# Mutating a minibinder against a Thorarchaeota LpdD-like protein

The target is the LpdD-like chaperone-like domain-containing protein from a Thorarchaeota archaeon.

Target sequence: MKLEREYRSRKITLEARWIGDDFATTIYGGDAAHIGGVSIATVSESKHRGVPTVSVSTVSVPGHKEFVLSAPLAERICRRTHCTVTLMLGVHFDDATSGDIDAVSSLLEDLVSEMLSKMPTKNG

Starting binder: SMSPREALRLIRANRDELRRFLERHDFTPAEVDLVLRLAEKSAREAEEDGFDYDLSKYAGRDPEDLVGPLSFDQILFYLAEQAQ

Structure prediction before any mutation:
Amino acid sequence: MKLEREYRSRKITLEARWIGDDFATTIYGGDAAHIGGVSIATVSESKHRGVPTVSVSTVSVPGHKEFVLSAPLAERICRRTHCTVTLMLGVHFDDATSGDIDAVSSLLEDLVSEMLSKMPTKNG
Amino acid sequence: SMSPREALRLIRANRDELRRFLERHDFTPAEVDLVLRLAEKSAREAEEDGFDYDLSKYAGRDPEDLVGPLSFDQILFYLAEQAQ
Repeated sequence: MKLEREYRSRKITLEARWIGDDFATTIYGGDAAHIGGVSIATVSESKHRGVPTVSVSTVSVPGHKEFVLSAPLAERICRRTHCTVTLMLGVHFDDATSGDIDAVSSLLEDLVSEMLSKMPTKNG
Repeated sequence: SMSPREALRLIRANRDELRRFLERHDFTPAEVDLVLRLAEKSAREAEEDGFDYDLSKYAGRDPEDLVGPLSFDQILFYLAEQAQ
């Protein structure tokens, strides 16, 4: 699956695929596409409360703050799919204002929402 | 594990401490605001979805030894240890 958005005349691309029963997503673009951070989210069942639990682990390239967005987005994908998921995020815009940061955050949420709407739900 | 309601309470009760902590890690005011908003949004969504947070991977870890880029689950771990 490949989805695209445009912001400030730059492309932001989401690519996603199944890796067996697991789900791998990459989002990259802006003024300089790169690898900024990778989050992995997993689901297990709580022994005490009988509800599912989510755990997120993140590795970031030094000096990059994409993990601020990759972690909550990976968590959301994981909660909605009940799958182990990875999300690599590498989106950069030069001289980003607070307005740019908010706009990109919303755009990434829209990309993830569209991806989820196109995914079959996993049984079980 | 930590319920989303508990996570929200910790985030809200410790906003100033979280801001100072994030600023020590080179977050700008705009980035701090984004982190706090995303943390609350994540917890509200987890409550709606019926999920708890699993922080067991941090068991026995010293919060002050968690170096490198901060993640939402590391923030929750720091808050949980401070609420002891």

Every structure and binding change here is a computer prediction rather than a measurement.

## L34A and F51M

What happens when binder Leu34, against target Val68 and Leu69, becomes alanine, and Phe51, nestled among target Val43, Pro52, Thr53, Val54, Arg79 and His82, becomes methionine?

The pair scores below the starting design, which remains the template for the next step. Ala34 only grazes the target and Met51 loses target Thr53 and Val54, suggesting poorer hydrophobic packing.

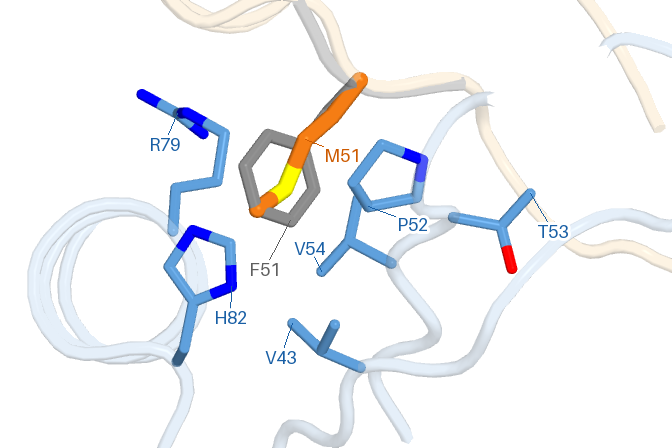
F51M (old side chain gray, new orange) with target residues in blue, including Pro52, Val54 and Arg79. Only one of the repeated predictions is pictured each time, with dashes for its possible hydrogen bonds; a bond that most other predictions lack is treated as absent in the text.

## D49E and F72I

Binder Asp49 forms salt bridges with target Arg79 and Arg80, while Phe72 brushes target Ala71 and Glu75. How do glutamate and isoleucine compare?

They are expected to help, and both join the template. Glu49 keeps the salt bridges and also lies against both arginines, plausibly thanks to its extra methylene. Ile72 makes little contact.

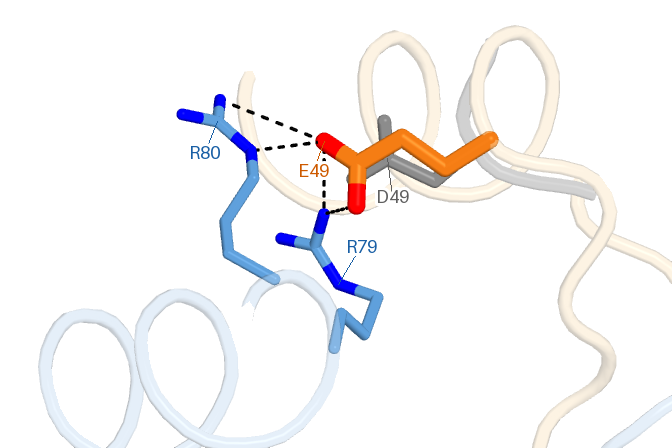
D49E beside target Arg79 and Arg80.

## P69G and D73Q

What if glycine replaces binder Pro69, which rests on target Ser60, and glutamine replaces Asp73, which hydrogen-bonds to target Ser55 and Val56?

This step is predicted to boost binding and is kept. Gln73 bonds to the target's Val54 backbone and binder Gly68 to target Ser60, although binder Tyr53 loses contacts. A more flexible loop may settle more comfortably.

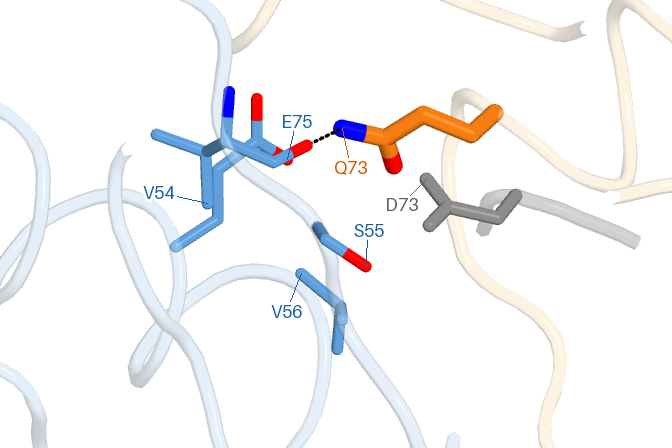
D73Q with target Val54, Ser55 and Val56.

## S1Y and A46W

Binder Ser1 hydrogen-bonds to target Ser46, and Ala46 just reaches target Arg79. How do aromatic rings fare here?

They score below the template and are dropped. Tyr1 meets target His48, and Trp46 covers target Val54, Glu75 and Arg79. However, binder Leu38, Ser42 and Phe51 lose contacts, so tryptophan may be crowding its neighbors.

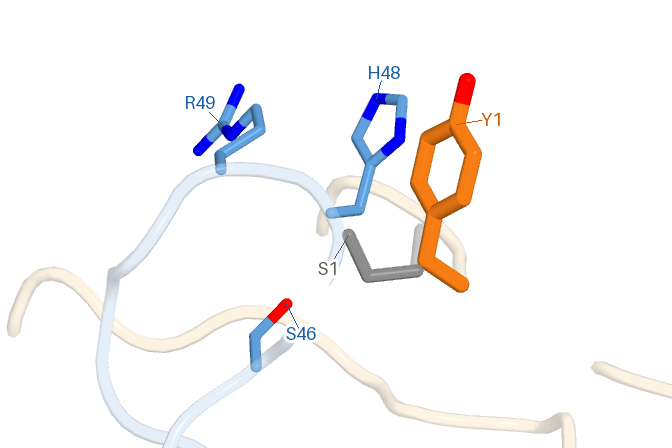
S1Y near target Ser46 and His48.

## Y53N, D54F and Q73K

Binder Tyr53 skims target Thr53 and Glu75, Asp54 leans on that threonine, and Gln73 bonds to the target's Val54 backbone. What do asparagine, phenylalanine and lysine do in their places?

They are expected to hurt badly, so the template stays. The binder cannot be placed reliably, leaving no contacts to explain why.

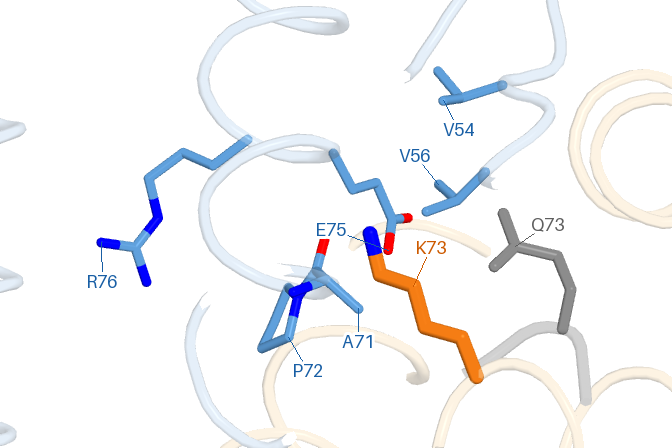
Q73K overlaid on the template's pose, near target Val54, Glu75 and Arg76.

## E31W, E49P and Q73R

Binder Glu31 and Glu49 pair with target Lys65 and Arg79. What if they become tryptophan and proline, while Gln73, bonded to target Val54, becomes arginine?

The trio scores far below the template and is discarded. Its binding position is uncertain. Lost salt bridges, a helix disrupted by proline or the added positive charge could each contribute.

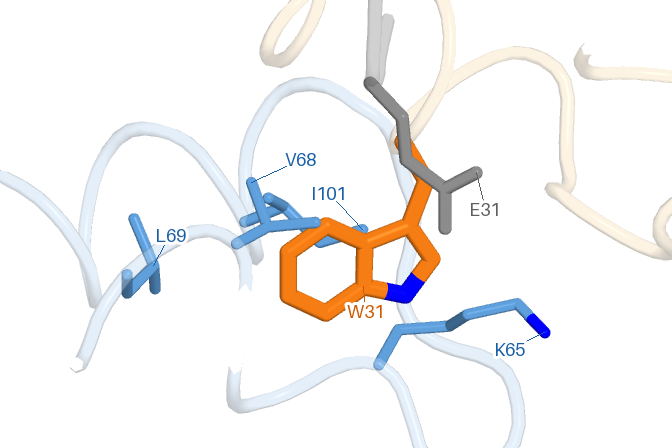
E31W with target Lys65, Val68 and Leu69.

## E49V and V67L

How does valine do in place of binder Glu49, which lies along target Arg79 and Arg80, with leucine replacing Val67, which grazes target Phe67?

The mutations are predicted to diminish binding and are left behind. Val49 still touches both arginines but cannot form a salt bridge, the likely cost. Leu67 adds little contact.

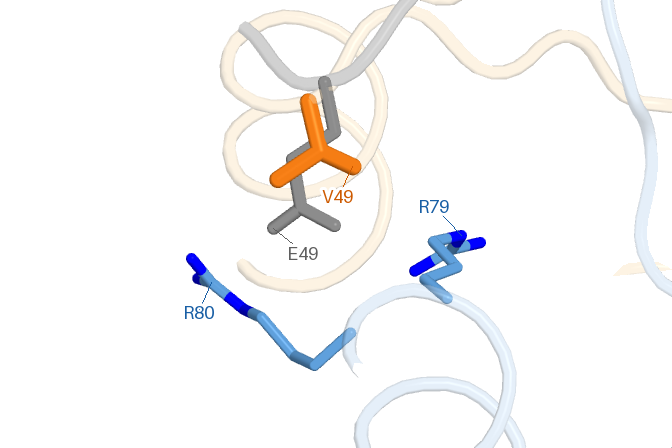
E49V beside target Arg79 and Arg80.

## F27L, D52H and D54N

Binder Phe27 touches target Lys65 and Phe67, Asp52 pairs with target Arg49, and Asp54 rests on target Thr53. What follows from shrinking the first and replacing both acids?

The result scores above the template and replaces it. Leu27 keeps target Lys65, and Asn54 keeps target Thr53. His52 gives up the salt bridge but gains a backbone hydrogen bond with target Val54, which may secure the loop along that strand.

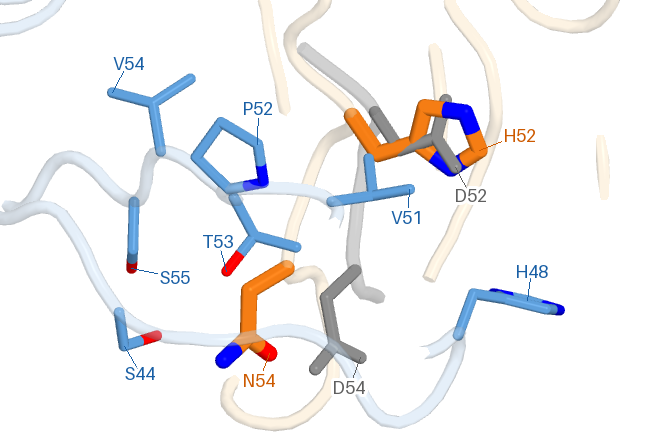
D52H and D54N along target Val51, Pro52, Thr53 and Val54.

## L34A and L66M

Binder Leu34 now sits against target Val68 and Ser105, while Leu66 brushes target Thr58. What about alanine and methionine here?

They are predicted to diminish binding sharply, and neither is kept. Ala34 hardly reaches the target, and Met66 makes no lasting contact. Alanine probably leaves a gap against the target's helices.

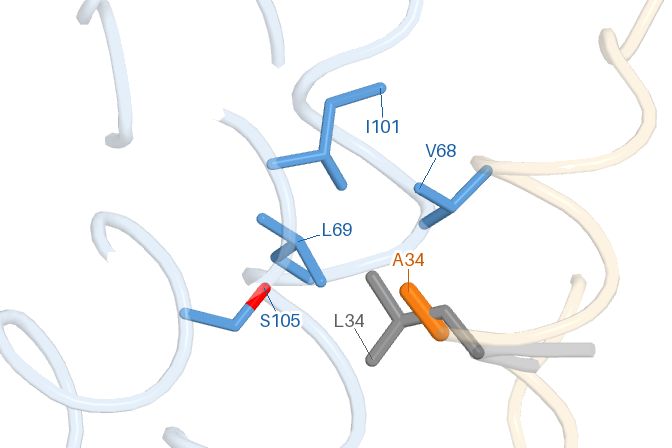
L34A facing target Val68, Leu69 and Ser105.

## H25N, E45D and L76I

Binder Glu45 forms salt bridges with target Arg76 and Arg79, whereas binder His25 and Leu76 have no stable target partners. What does mutating all three do?

It is expected to help, and this becomes the template. Asp45 loses both bridges, and Asn25 and Ile76 remain unengaged. Elsewhere, binder Ser42 hydrogen-bonds to target Arg79, and binder Leu70 pairs backbones with target Thr58. The benefit may be indirect, since the mutated residues' own contacts don't explain it.

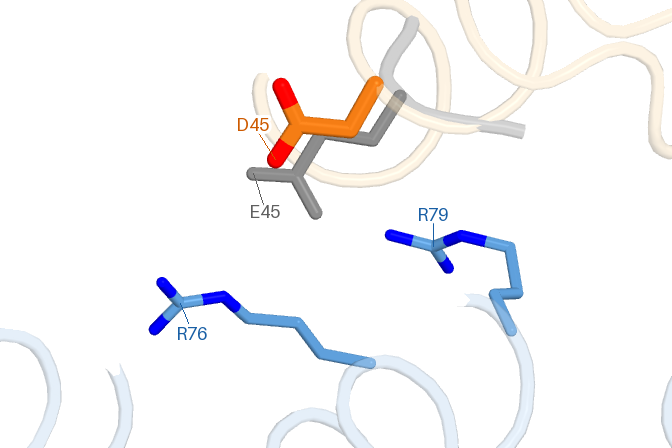
E45D near target Arg76 and Arg79.

## L38N, F51L and K57R

Binder Leu38 skims the target's helices, Phe51 sits between target Pro52 and His82, and Lys57 bonds to target Ser55 and Val56. How do asparagine, leucine and arginine compare?

They score far below the template, which stands. Asn38 touches target Pro72, Arg57 bonds to target Ser57, and Leu51 reaches only target Val43 and Arg79. Losing the ring and putting a polar group near greasy residues may both be costly.

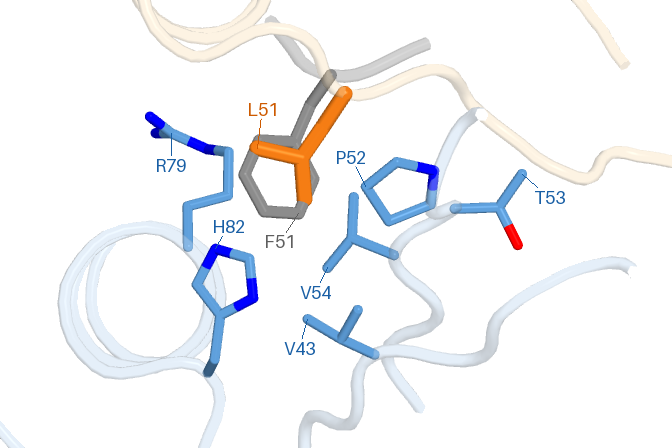
F51L among target Val43, Pro52, Arg79 and His82.

## D26P, L38V and F51Y

Binder Asp26 bonds through its backbone to target Lys65. What if it becomes proline, the loosely engaged Leu38 becomes valine, and Phe51, beside target His82, gains a hydroxyl?

The combination is expected to hurt greatly and is set aside. Pro26 keeps the bond, Val38 meets target Pro72, and Tyr51 hydrogen-bonds to target Arg79 and His82. Despite some losses elsewhere, the contacts don't explain so large a drop.

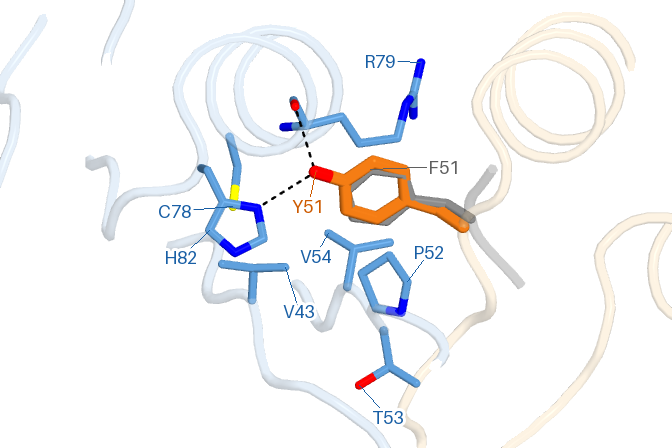
F51Y among target Val43, Val54, Arg79 and His82.

## A30I, Y53F and S71N

Binder Ala30 touches target Ser98, Tyr53 grazes target Thr53 and Glu75, and Ser71 rests on target Val56. How do isoleucine, phenylalanine and asparagine fare?

Predicted binding is greatly diminished, so the template holds. Ile30 keeps its contact and Phe53 gains target Val54, but Asn71 loosens. Binder Leu27 and Leu34 also lose contacts, perhaps reflecting a shifted fit.

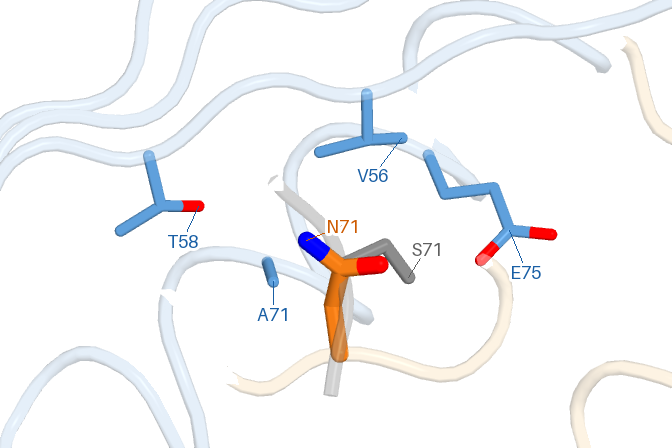
S71N near target Val56, Thr58 and Ala71.

## L34A, L38M and Q73E

Binder Leu34 presses on target Val68, Leu69 and Ser105, with Leu38 lightly touching nearby. What if they become alanine and methionine while Gln73, now against target Pro72, turns acidic?

This scores far below the template and is dropped. Met38 spreads over target Leu69, Pro72, Leu73 and Glu109, but that apparently cannot offset the faint contacts left at Ala34 and Glu73.

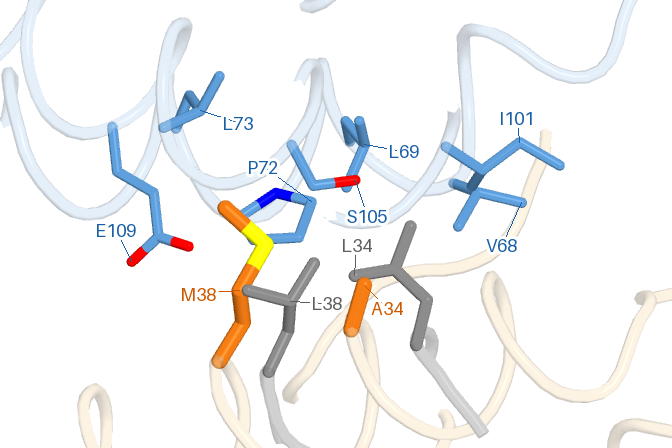
L38M and L34A facing target Val68, Leu69, Pro72 and Ser105.

## N54D and L70E

Binder Asn54 touches target Thr53, while Leu70 lies on target Ser57 and pairs backbones with target Thr58. What do two acids do here?

They score about level with the template, which is retained. Asp54 keeps its contact, Glu70 still bonds to target Thr58, and binder Gly69 takes over the backbone pairing. Reliance on backbone bonds may make this stretch tolerant.

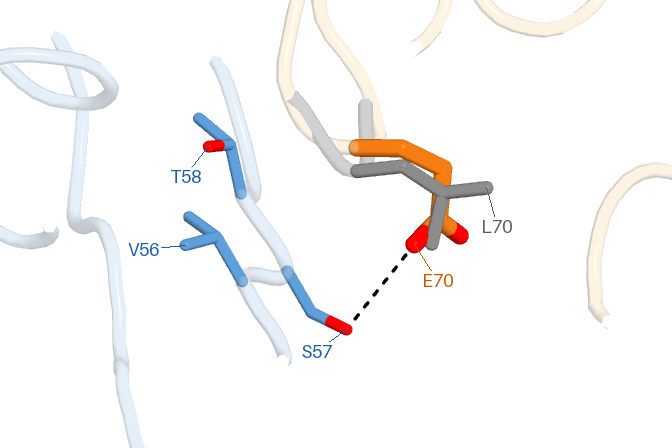
L70E along target Val56, Ser57 and Thr58.

## L34M, G50Q and I72A

Binder Leu34 contacts target Val68, Leu69 and Ser105, Gly50 brushes target Pro52, and Ile72 now meets target Phe67. What comes of methionine, glutamine and alanine?

They are expected to hurt severely and are not adopted. No dependable arrangement of the complex emerges, so the cause stays open.

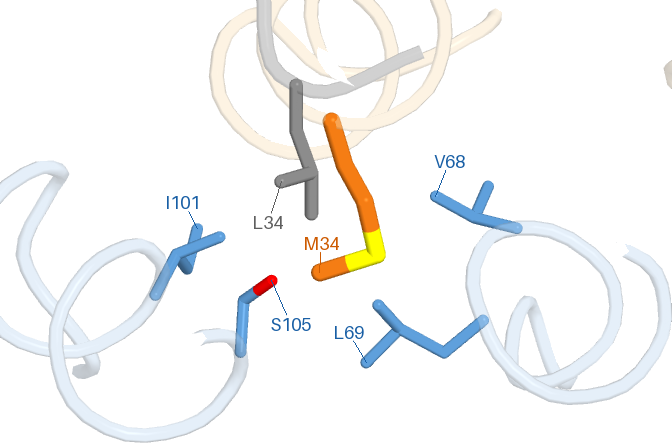
L34M overlaid on the template's pose, near target Val68, Leu69 and Ser105.

## The final design

The best design carries H25N, F27L, E45D, D49E, D52H, D54N, P69G, F72I, D73Q and L76I. It scores far above the start, with a confidently predicted interface.

Final binder: SMSPREALRLIRANRDELRRFLERNDLTPAEVDLVLRLAEKSARDAEEEGFHYNLSKYAGRDPEDLVGGLSIQQIIFYLAEQAQ

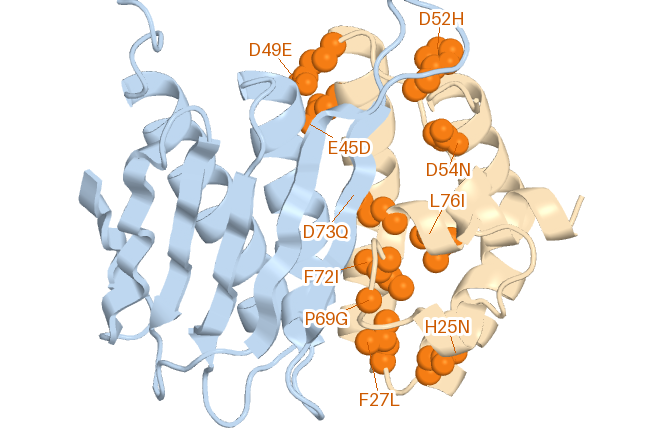
The final complex, target pale blue and binder pale orange, with mutated side chains as orange spheres.

## What this target wants

Mutations always came in groups, so individual preferences are inferences. The predictions favor two hydrophobic anchors on the binder: Leu34 against target Val68 and Leu69, and Phe51 among target Pro52, Val54, Arg79 and His82. Every step replacing either scores lower, even with similar side chains.

They also favor complementary charges, with binder Glu31, Arg37 and Glu49 facing target Lys65, Asp102 and Arg79 respectively, although the salt bridges from binder positions 45 and 52 appear dispensable. Binder loops do well making backbone hydrogen bonds at target Pro52, Thr58 and Ser60, with glycine at binder position 69 and neutral glutamine nearby at 73.

The predictions argue against tryptophan at binder position 46, removing the acid at 49, placing a charge at 73 or replacing Leu38, even when the new side chain makes extra contacts.